Client: Which surface of the target does the binder cover?

Consultant: The target is a response regulator from Cyanophyceae. The binder, a miniprotein of 64 residues, lays two helices over a hydrophobic patch with an acidic rim, formed largely by one target helix and nearby loops. All structures and binding changes here are computed by a model, not measured.

Client: The target sequence is: MSMQIPTQLSGVHVLLVEDEPDIAELLSFVLRDAGADVIEVPSASEALHHLTHYSPSIIVCNIRLPDMNGGELLKTIRFKQADISQQIPAIAVTSYSREYSWTEAIKAGFDRFLLKPIEPDQLVSEILSLVRC

The starting binder, our first template, is: QFFFANLSRRERRFLLRFFVDLYFEAKREAEERIRAGEEDPEEVIREFEEAASLILYLMRQLFQ

Predicted starting complex, target first:
Amino acid sequence: MSMQIPTQLSGVHVLLVEDEPDIAELLSFVLRDAGADVIEVPSASEALHHLTHYSPSIIVCNIRLPDMNGGELLKTIRFKQADISQQIPAIAVTSYSREYSWTEAIKAGFDRFLLKPIEPDQLVSEILSLVRC
Amino acid sequence: QFFFANLSRRERRFLLRFFVDLYFEAKREAEERIRAGEEDPEEVIREFEEAASLILYLMRQLFQ
């Protein structure tokens, strides 16, 4: 038995919206190693489907998705969550130079954005700051 | 499997970080080779996919 510090994201439920299977698997390894429960969905439509019966602690969302961009997805989610005090925090994952301006991410309602390549400790730390603060 | 038997959690986290970095470096390198235009892009993609598969296989072994 390891005597290591308890995992930082124990009890945190992450909805991971990422259309590249390899990246989804990498991020899930990082998050699960930190103690999170992760549901992976490859598209905006599948994310919306899961949200009808699932209430995650946080959404981690790629900006480029096959069916709509992540900003449009987040606007849809925010619209359906009428009560702003119950809004689920959201992190955008993006290649700033090629996909989406950070200004547009902020306007869509993302609480944070992370550039690829993704630094594992940074991802965990940003999630923790949003779900525990 | 037996590749990472008896790793501590700290050692596993170090290797996890290492493999994530390796994946993104391989991806960046493949993109640069395609952009340079001196190689067959289908061959560069195939080589990248083989490297990515190995990296992910090794990462899966960290959680055995």

Is the E49R variant predicted to bind less well than that template?

Consultant: Yes, weaker binding is predicted, and the model cannot place the variant reliably. Glu49, in the binder's second helix, has no stable target contact, so contacts don't explain the cost of reversing its charge.

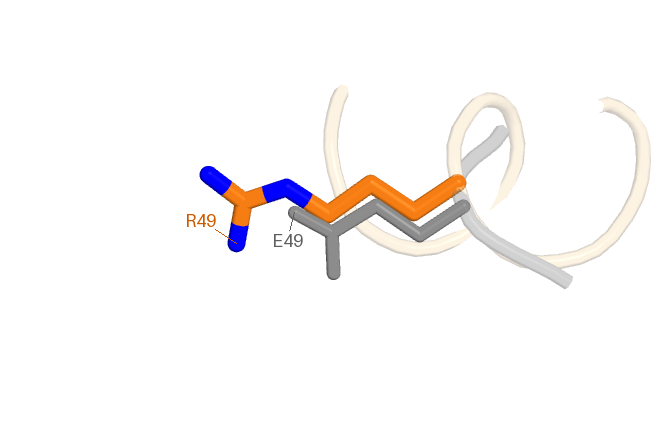
E49R, with no target residue near enough to draw; close-ups show old side chains in gray, new ones in orange and target residues in blue. Each close-up shows one of several predicted models, with close polar atoms joined by dashes; the text follows the consensus of the predictions, so the two can differ.

Client: Is the target expected to be bound less tightly after F2S+E49R+M59I?

Consultant: Yes, less tightly, by prediction, with an uncertain placement. Of these binder residues only Met59 has steady contacts, against the target's Leu26 and Phe29. Since E49R is unfavourable alone, isoleucine cannot be singled out.

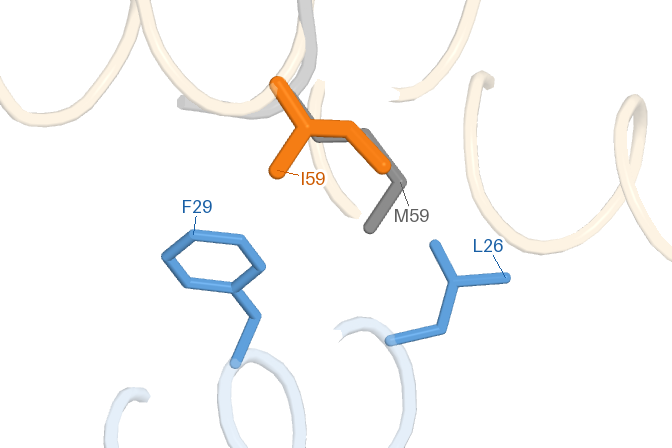
M59I beside the target's Leu26 and Phe29.

Client: What's the verdict on L56H?

Consultant: Unfavourable, with weaker predicted binding and no dependable pose. Binder Leu56 rests against the target's Asp22, Glu25 and Leu26. A polar ring probably fits there less well than a flexible hydrocarbon.

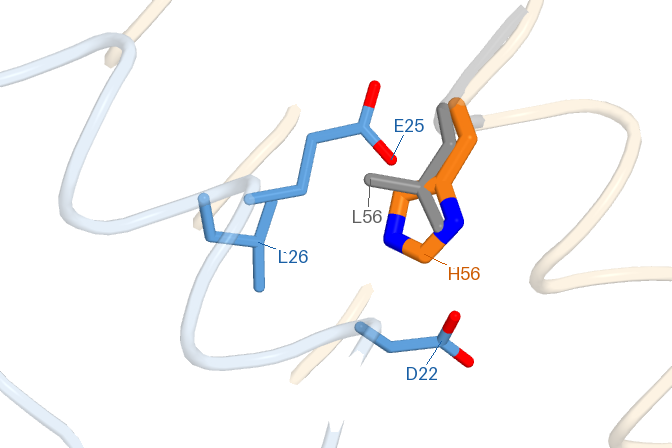
L56H, overlaid on the template's pose, with target Asp22, Glu25 and Leu26.

Client: Would F24W+P41A+L56R be predicted to mature affinity?

Consultant: No, predicted affinity erodes sharply, and the docking is unresolved. Binder Phe24 touches target Pro117, Pro41 has no steady partner, and Leu56 gives way to a long, charged side chain. Their effects cannot be separated here.

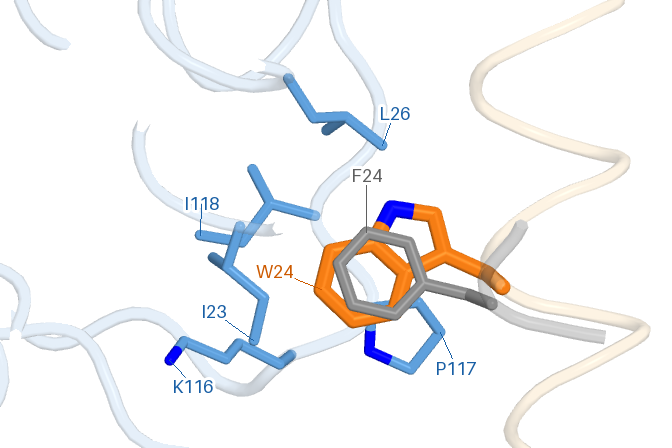
F24W with target Ile23, Leu26, Lys116, Pro117 and Ile118.

Client: Would R13Q+Y23S+F24L be expected to bind less well than the template?

Consultant: Yes, much weaker binding is expected, without a trustworthy pose. The binder's first helix gives up Arg13's salt bridge to target Asp33, Tyr23's ring against target Asp22, Ile23 and Leu26, and Phe24's ring against Pro117. Any of these losses could matter.

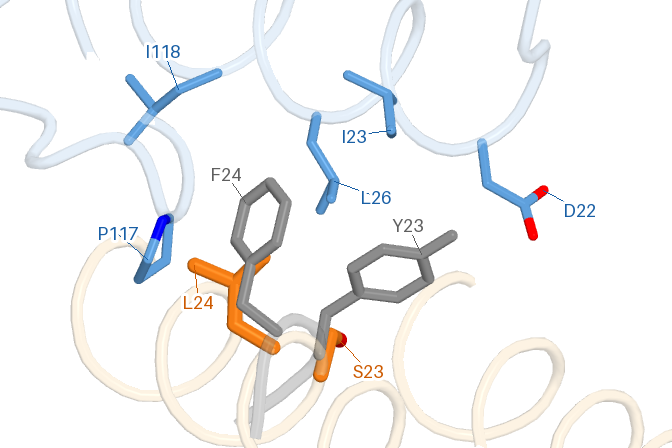
F24L and Y23S, overlaid on the template's pose, with target Asp22, Ile23, Leu26 and Pro117.

Client: Is the target predicted to be bound less tightly after R13Y+F24L+M59F?

Consultant: Yes, far less tightly in the model, which finds no firm placement. The binder again loses the charge at 13 and the ring at 24, while a rigid ring replaces Met59 beside target Leu26 and Phe29. The blame cannot be apportioned.

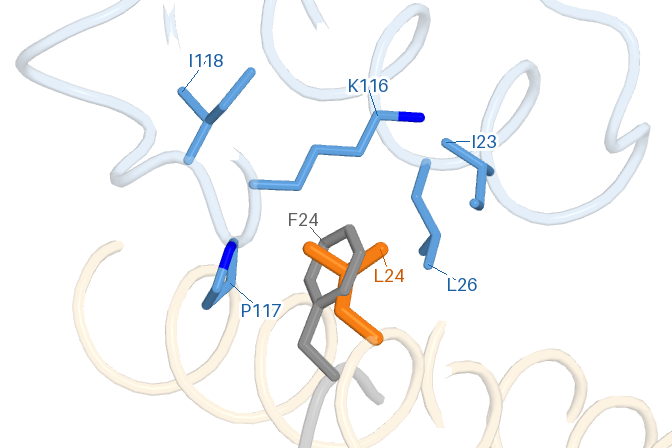
F24L among target Ile23, Leu26, Lys116, Pro117 and Ile118.

Client: What's the verdict on F24S?

Consultant: Very unfavourable, with much weaker predicted binding and an unsettled pose. Serine is small and polar, and presumably cannot cover the target's Pro117 as phenylalanine does. This single mutation suggests that binder position 24 needs hydrophobic bulk.

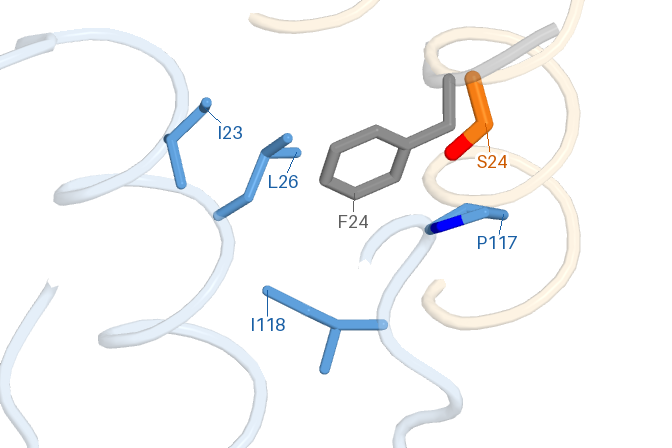
F24S, overlaid on the template's pose, with target Ile23, Leu26, Pro117 and Ile118.

Client: Would R9L+R10L+R13V be expected to mature affinity?

Consultant: No, computed affinity falls, and the arrangement is uncertain. Binder Arg9 hydrogen-bonds to the backbone of target Asp33, Arg13 pairs with its carboxylate, and Arg10 has no regular partner. Hydrocarbon side chains can make neither bond, which may explain the drop.

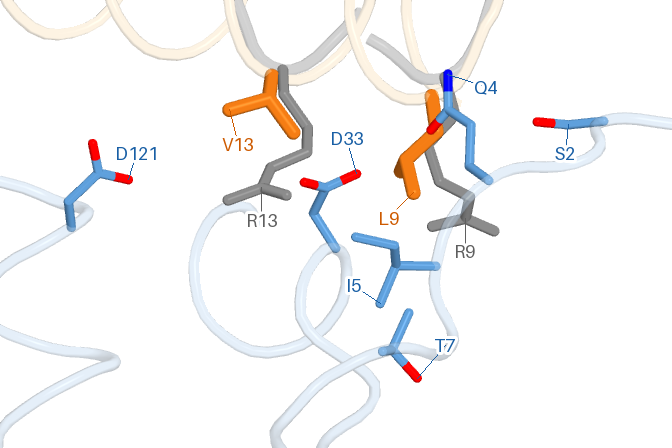
R9L and R13V, overlaid on the template's pose, near target Ile5, Thr7, Asp33 and Asp121.

Client: Is F24W alone predicted to bind less well than the template?

Consultant: No, better binding is predicted, and it becomes the template. Where phenylalanine meets only target Pro117, tryptophan also reaches Ile23, Leu26 and Lys116, and hydrogen-bonds to the Ile118 backbone. Binder Val20 gains contact with target Leu26 too. The larger ring, with its NH donor, seems to fill this site better, so the earlier triple mutant probably suffered from L56R, P41A or both.

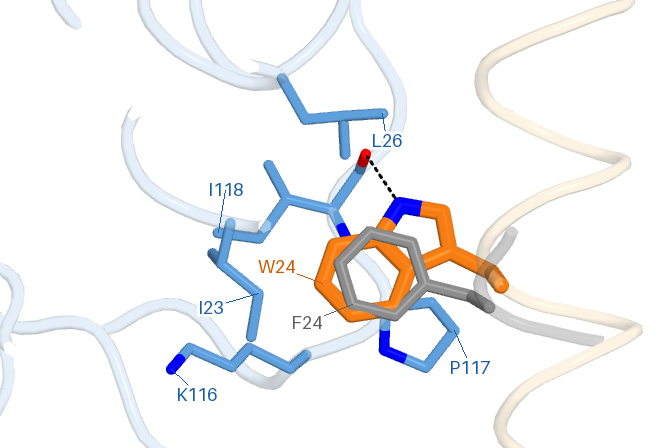
F24W against target Ile23, Leu26, Lys116, Pro117 and Ile118.

Client: Is the target expected to be bound less tightly after R17K?

Consultant: Yes, less tightly, the model predicts. Binder Arg17 forms a salt bridge with target Asp121, whereas lysine pairs with Glu119 and leans on Pro120. Binder Trp24 also loses its bond to the Ile118 backbone. The charge is unchanged, so arginine's reach and shape appear to count.

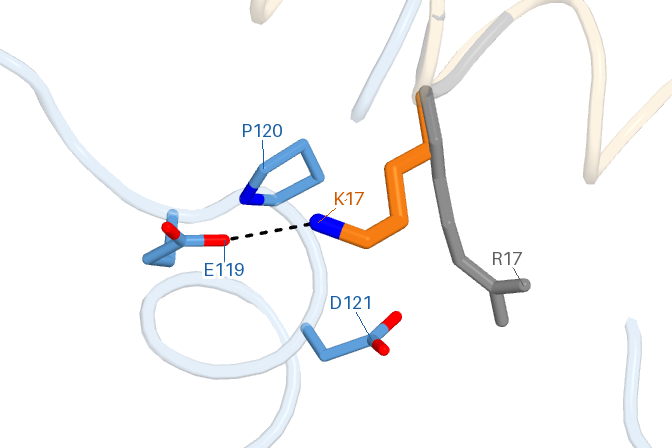
R17K with target Glu119, Pro120 and Asp121.

Client: What's the verdict on F63L?

Consultant: Strongly unfavourable, with much weaker predicted binding. Leucine, in the binder's second helix, touches the same target Phe29 and Asp33 as phenylalanine, so the partners alone don't explain it. A flat aromatic face may cover Phe29 better.

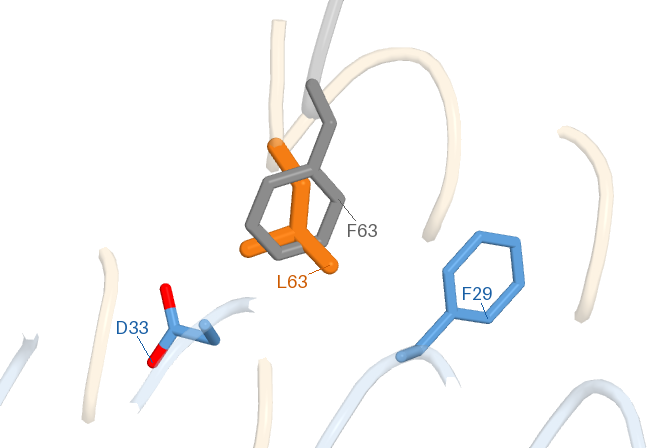
F63L beside target Phe29 and Asp33.

Client: Would W24F+R28M+L56R be predicted to mature affinity?

Consultant: No, modelled affinity drops steeply, and no reliable pose emerges. This undoes the binder's favourable tryptophan and again puts a charge in place of Leu56, beside target Leu26. Binder Arg28 has no stable contact, and its share is unknown.

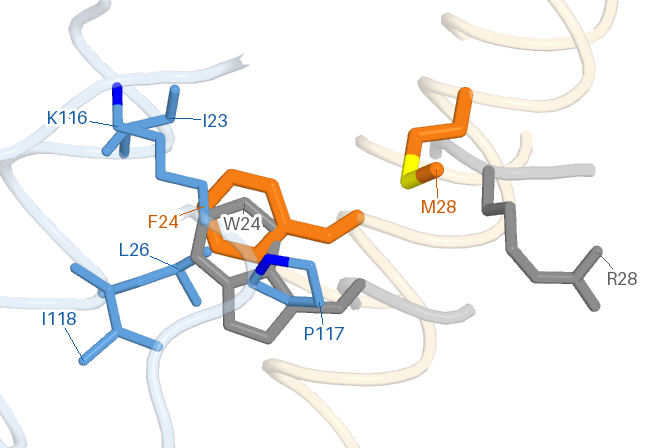
W24F and R28M, with target Ile23, Leu26, Lys116, Pro117 and Ile118.

Client: Would A52K be expected to bind less well than the template?

Consultant: Yes, far weaker binding is predicted, with the placement in doubt. Binder Ala52 only grazes target Asp22. Lysine might seem a natural partner for that acid, but there may be too little room for it.

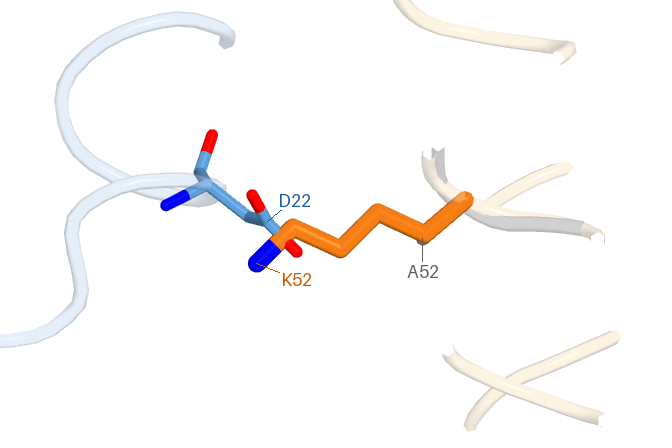
A52K, overlaid on the template's pose, near target Asp22.

Client: Is the target predicted to be bound less tightly after R60V?

Consultant: Yes, much less tightly by prediction, and the docking becomes unclear. Binder Arg60 both forms a salt bridge with target Glu25 and lies against Phe29. Valine lacks the charge for the first job and probably the length for the second.

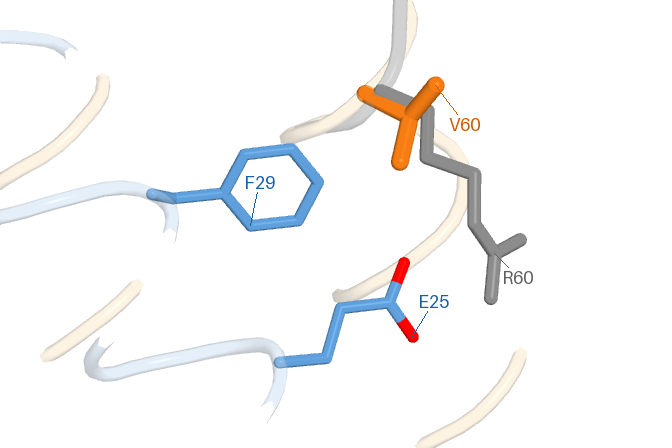
R60V, overlaid on the template's pose, with target Glu25 and Phe29.

Client: What's the verdict on R9K+K27V+F63R?

Consultant: Very unfavourable, with far weaker computed binding and no secure pose. In this template, binder Arg9 just brushes target Ile5 and Thr7. Losing Lys27's salt bridge to target Glu20, or Phe63's ring against Phe29, seems likelier to matter, though neither is isolated here.

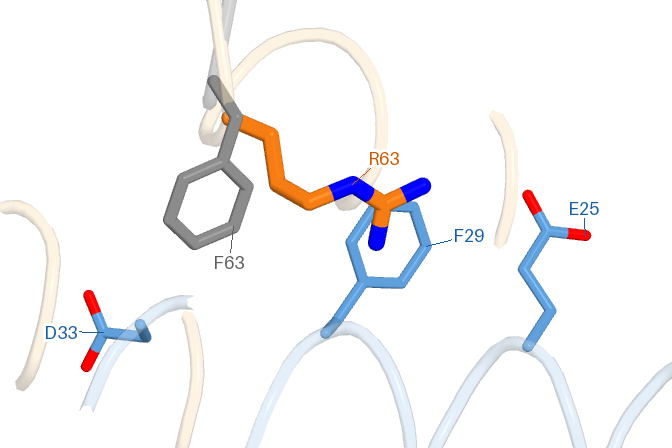
F63R, overlaid on the template's pose, with target Glu25, Phe29 and Asp33.

Client: Would M59Y be expected to mature affinity?

Consultant: No, predicted affinity erodes badly, and the model cannot settle on a pose. Binder Met59 sits against target Leu26 and Phe29, where a bulky, rigid ring may not fit.

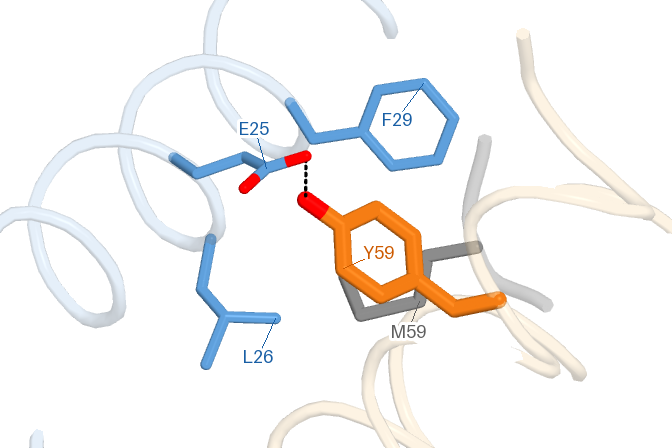
M59Y with target Glu25, Leu26 and Phe29.

Client: Is M59K predicted to bind less well than the template?

Consultant: Yes, much weaker binding is expected, again without a reliable placement. Lysine is flexible like methionine, but would probably bury a charge against the target's nonpolar Leu26 and Phe29.

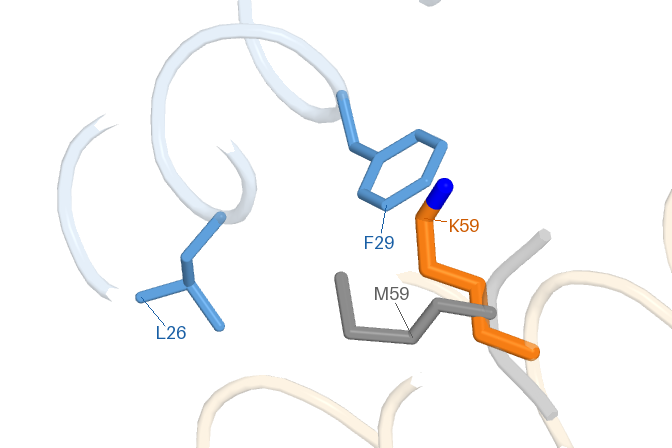
M59K, overlaid on the template's pose, with target Leu26 and Phe29.

Client: Is the target expected to be bound less tightly after M59V?

Consultant: No, more tightly, the model predicts, and this becomes the template. Valine keeps the contacts with target Leu26 and Phe29. Elsewhere, binder Arg9 settles against target Ile5 and Arg13 bonds to the Asp33 backbone, while Trp24 loses touch with Leu26. A compact hydrophobic residue may let the helices seat better. The similar isoleucine appeared only alongside other mutations, so its own effect is unknown.

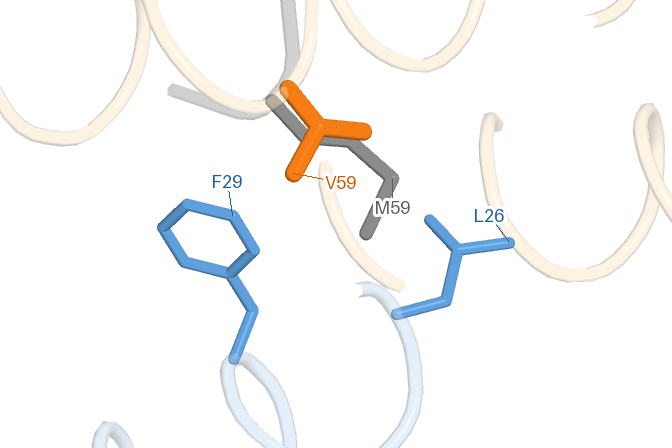
M59V against target Leu26 and Phe29.

Client: What's the verdict on R13H+E32R+F63Y?

Consultant: Favourable: predicted binding improves, and all three mutations are kept. Binder His13 still touches target Ile5, but replaces arginine's salt bridge to Asp33 and backbone bonds to Pro6 and Asp33 with a hydrogen bond to Asp33. Binder Tyr63 keeps the ring against target Phe29 and Asp33 and adds a hydrogen bond to the latter, while Arg9 regains the Asp33 backbone. Binder position 32 has no steady contact before or after. The polar network around Asp33 may be responsible, but no single mutation can be credited.

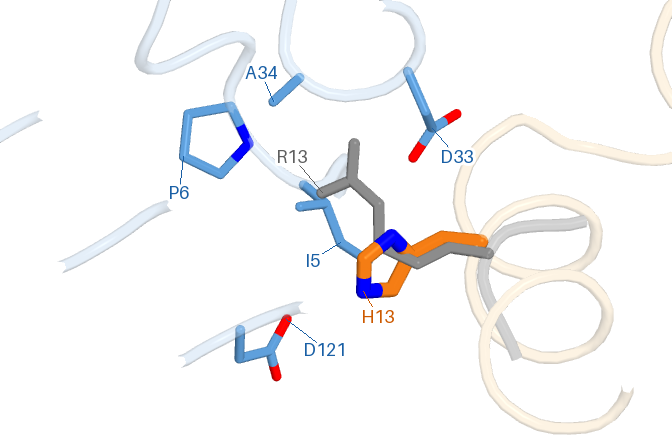
R13H with target Ile5, Pro6, Asp33, Ala34 and Asp121.

Client: Which design comes out best overall?

Consultant: That one, carrying R13H+F24W+E32R+M59V+F63Y. It is predicted to bind far better than the start, with a confidently modelled interface.

Its sequence is: QFFFANLSRRERHFLLRFFVDLYWEAKREAERRIRAGEEDPEEVIREFEEAASLILYLVRQLYQ

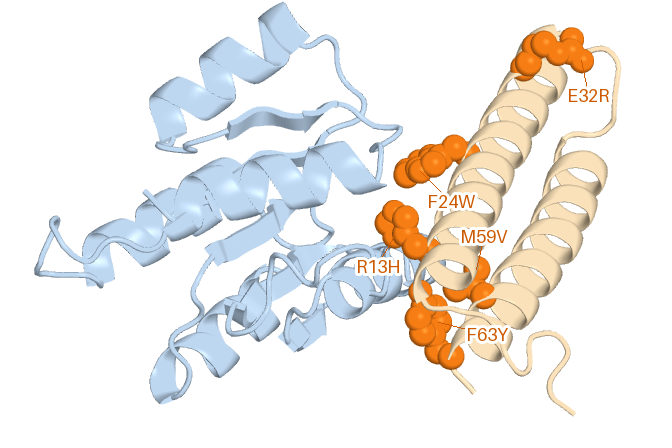
The final complex, with the target pale blue, the binder pale orange and side chains that differ from the start as orange spheres.

Client: What does this target want from a binder?

Consultant: The predictions favour closely fitted hydrophobic packing. That means tryptophan at binder position 24, against target Ile23, Lys116 and Pro117; leucine at 56 and compact valine at 59, over target Leu26; and an aromatic ring at 63, on target Phe29. Binder Leu16, Val20 and Tyr23 complete that surface, though none is varied alone.

Around the rim, they favour binder Arg17 facing target Asp121, Arg60 facing Glu25 and, less certainly, Lys27 facing Glu20. Hydrogen-bond donors at binder positions 9, 13 and 63 appear to suit target Asp33.

They disfavour a small polar residue at binder position 24, histidine at 56, tyrosine or lysine at 59, leucine at 63, and swapping out the arginines at 17 and 60. Added positive charge is no shortcut on this acidic rim: both A52K and E49R lower predicted binding.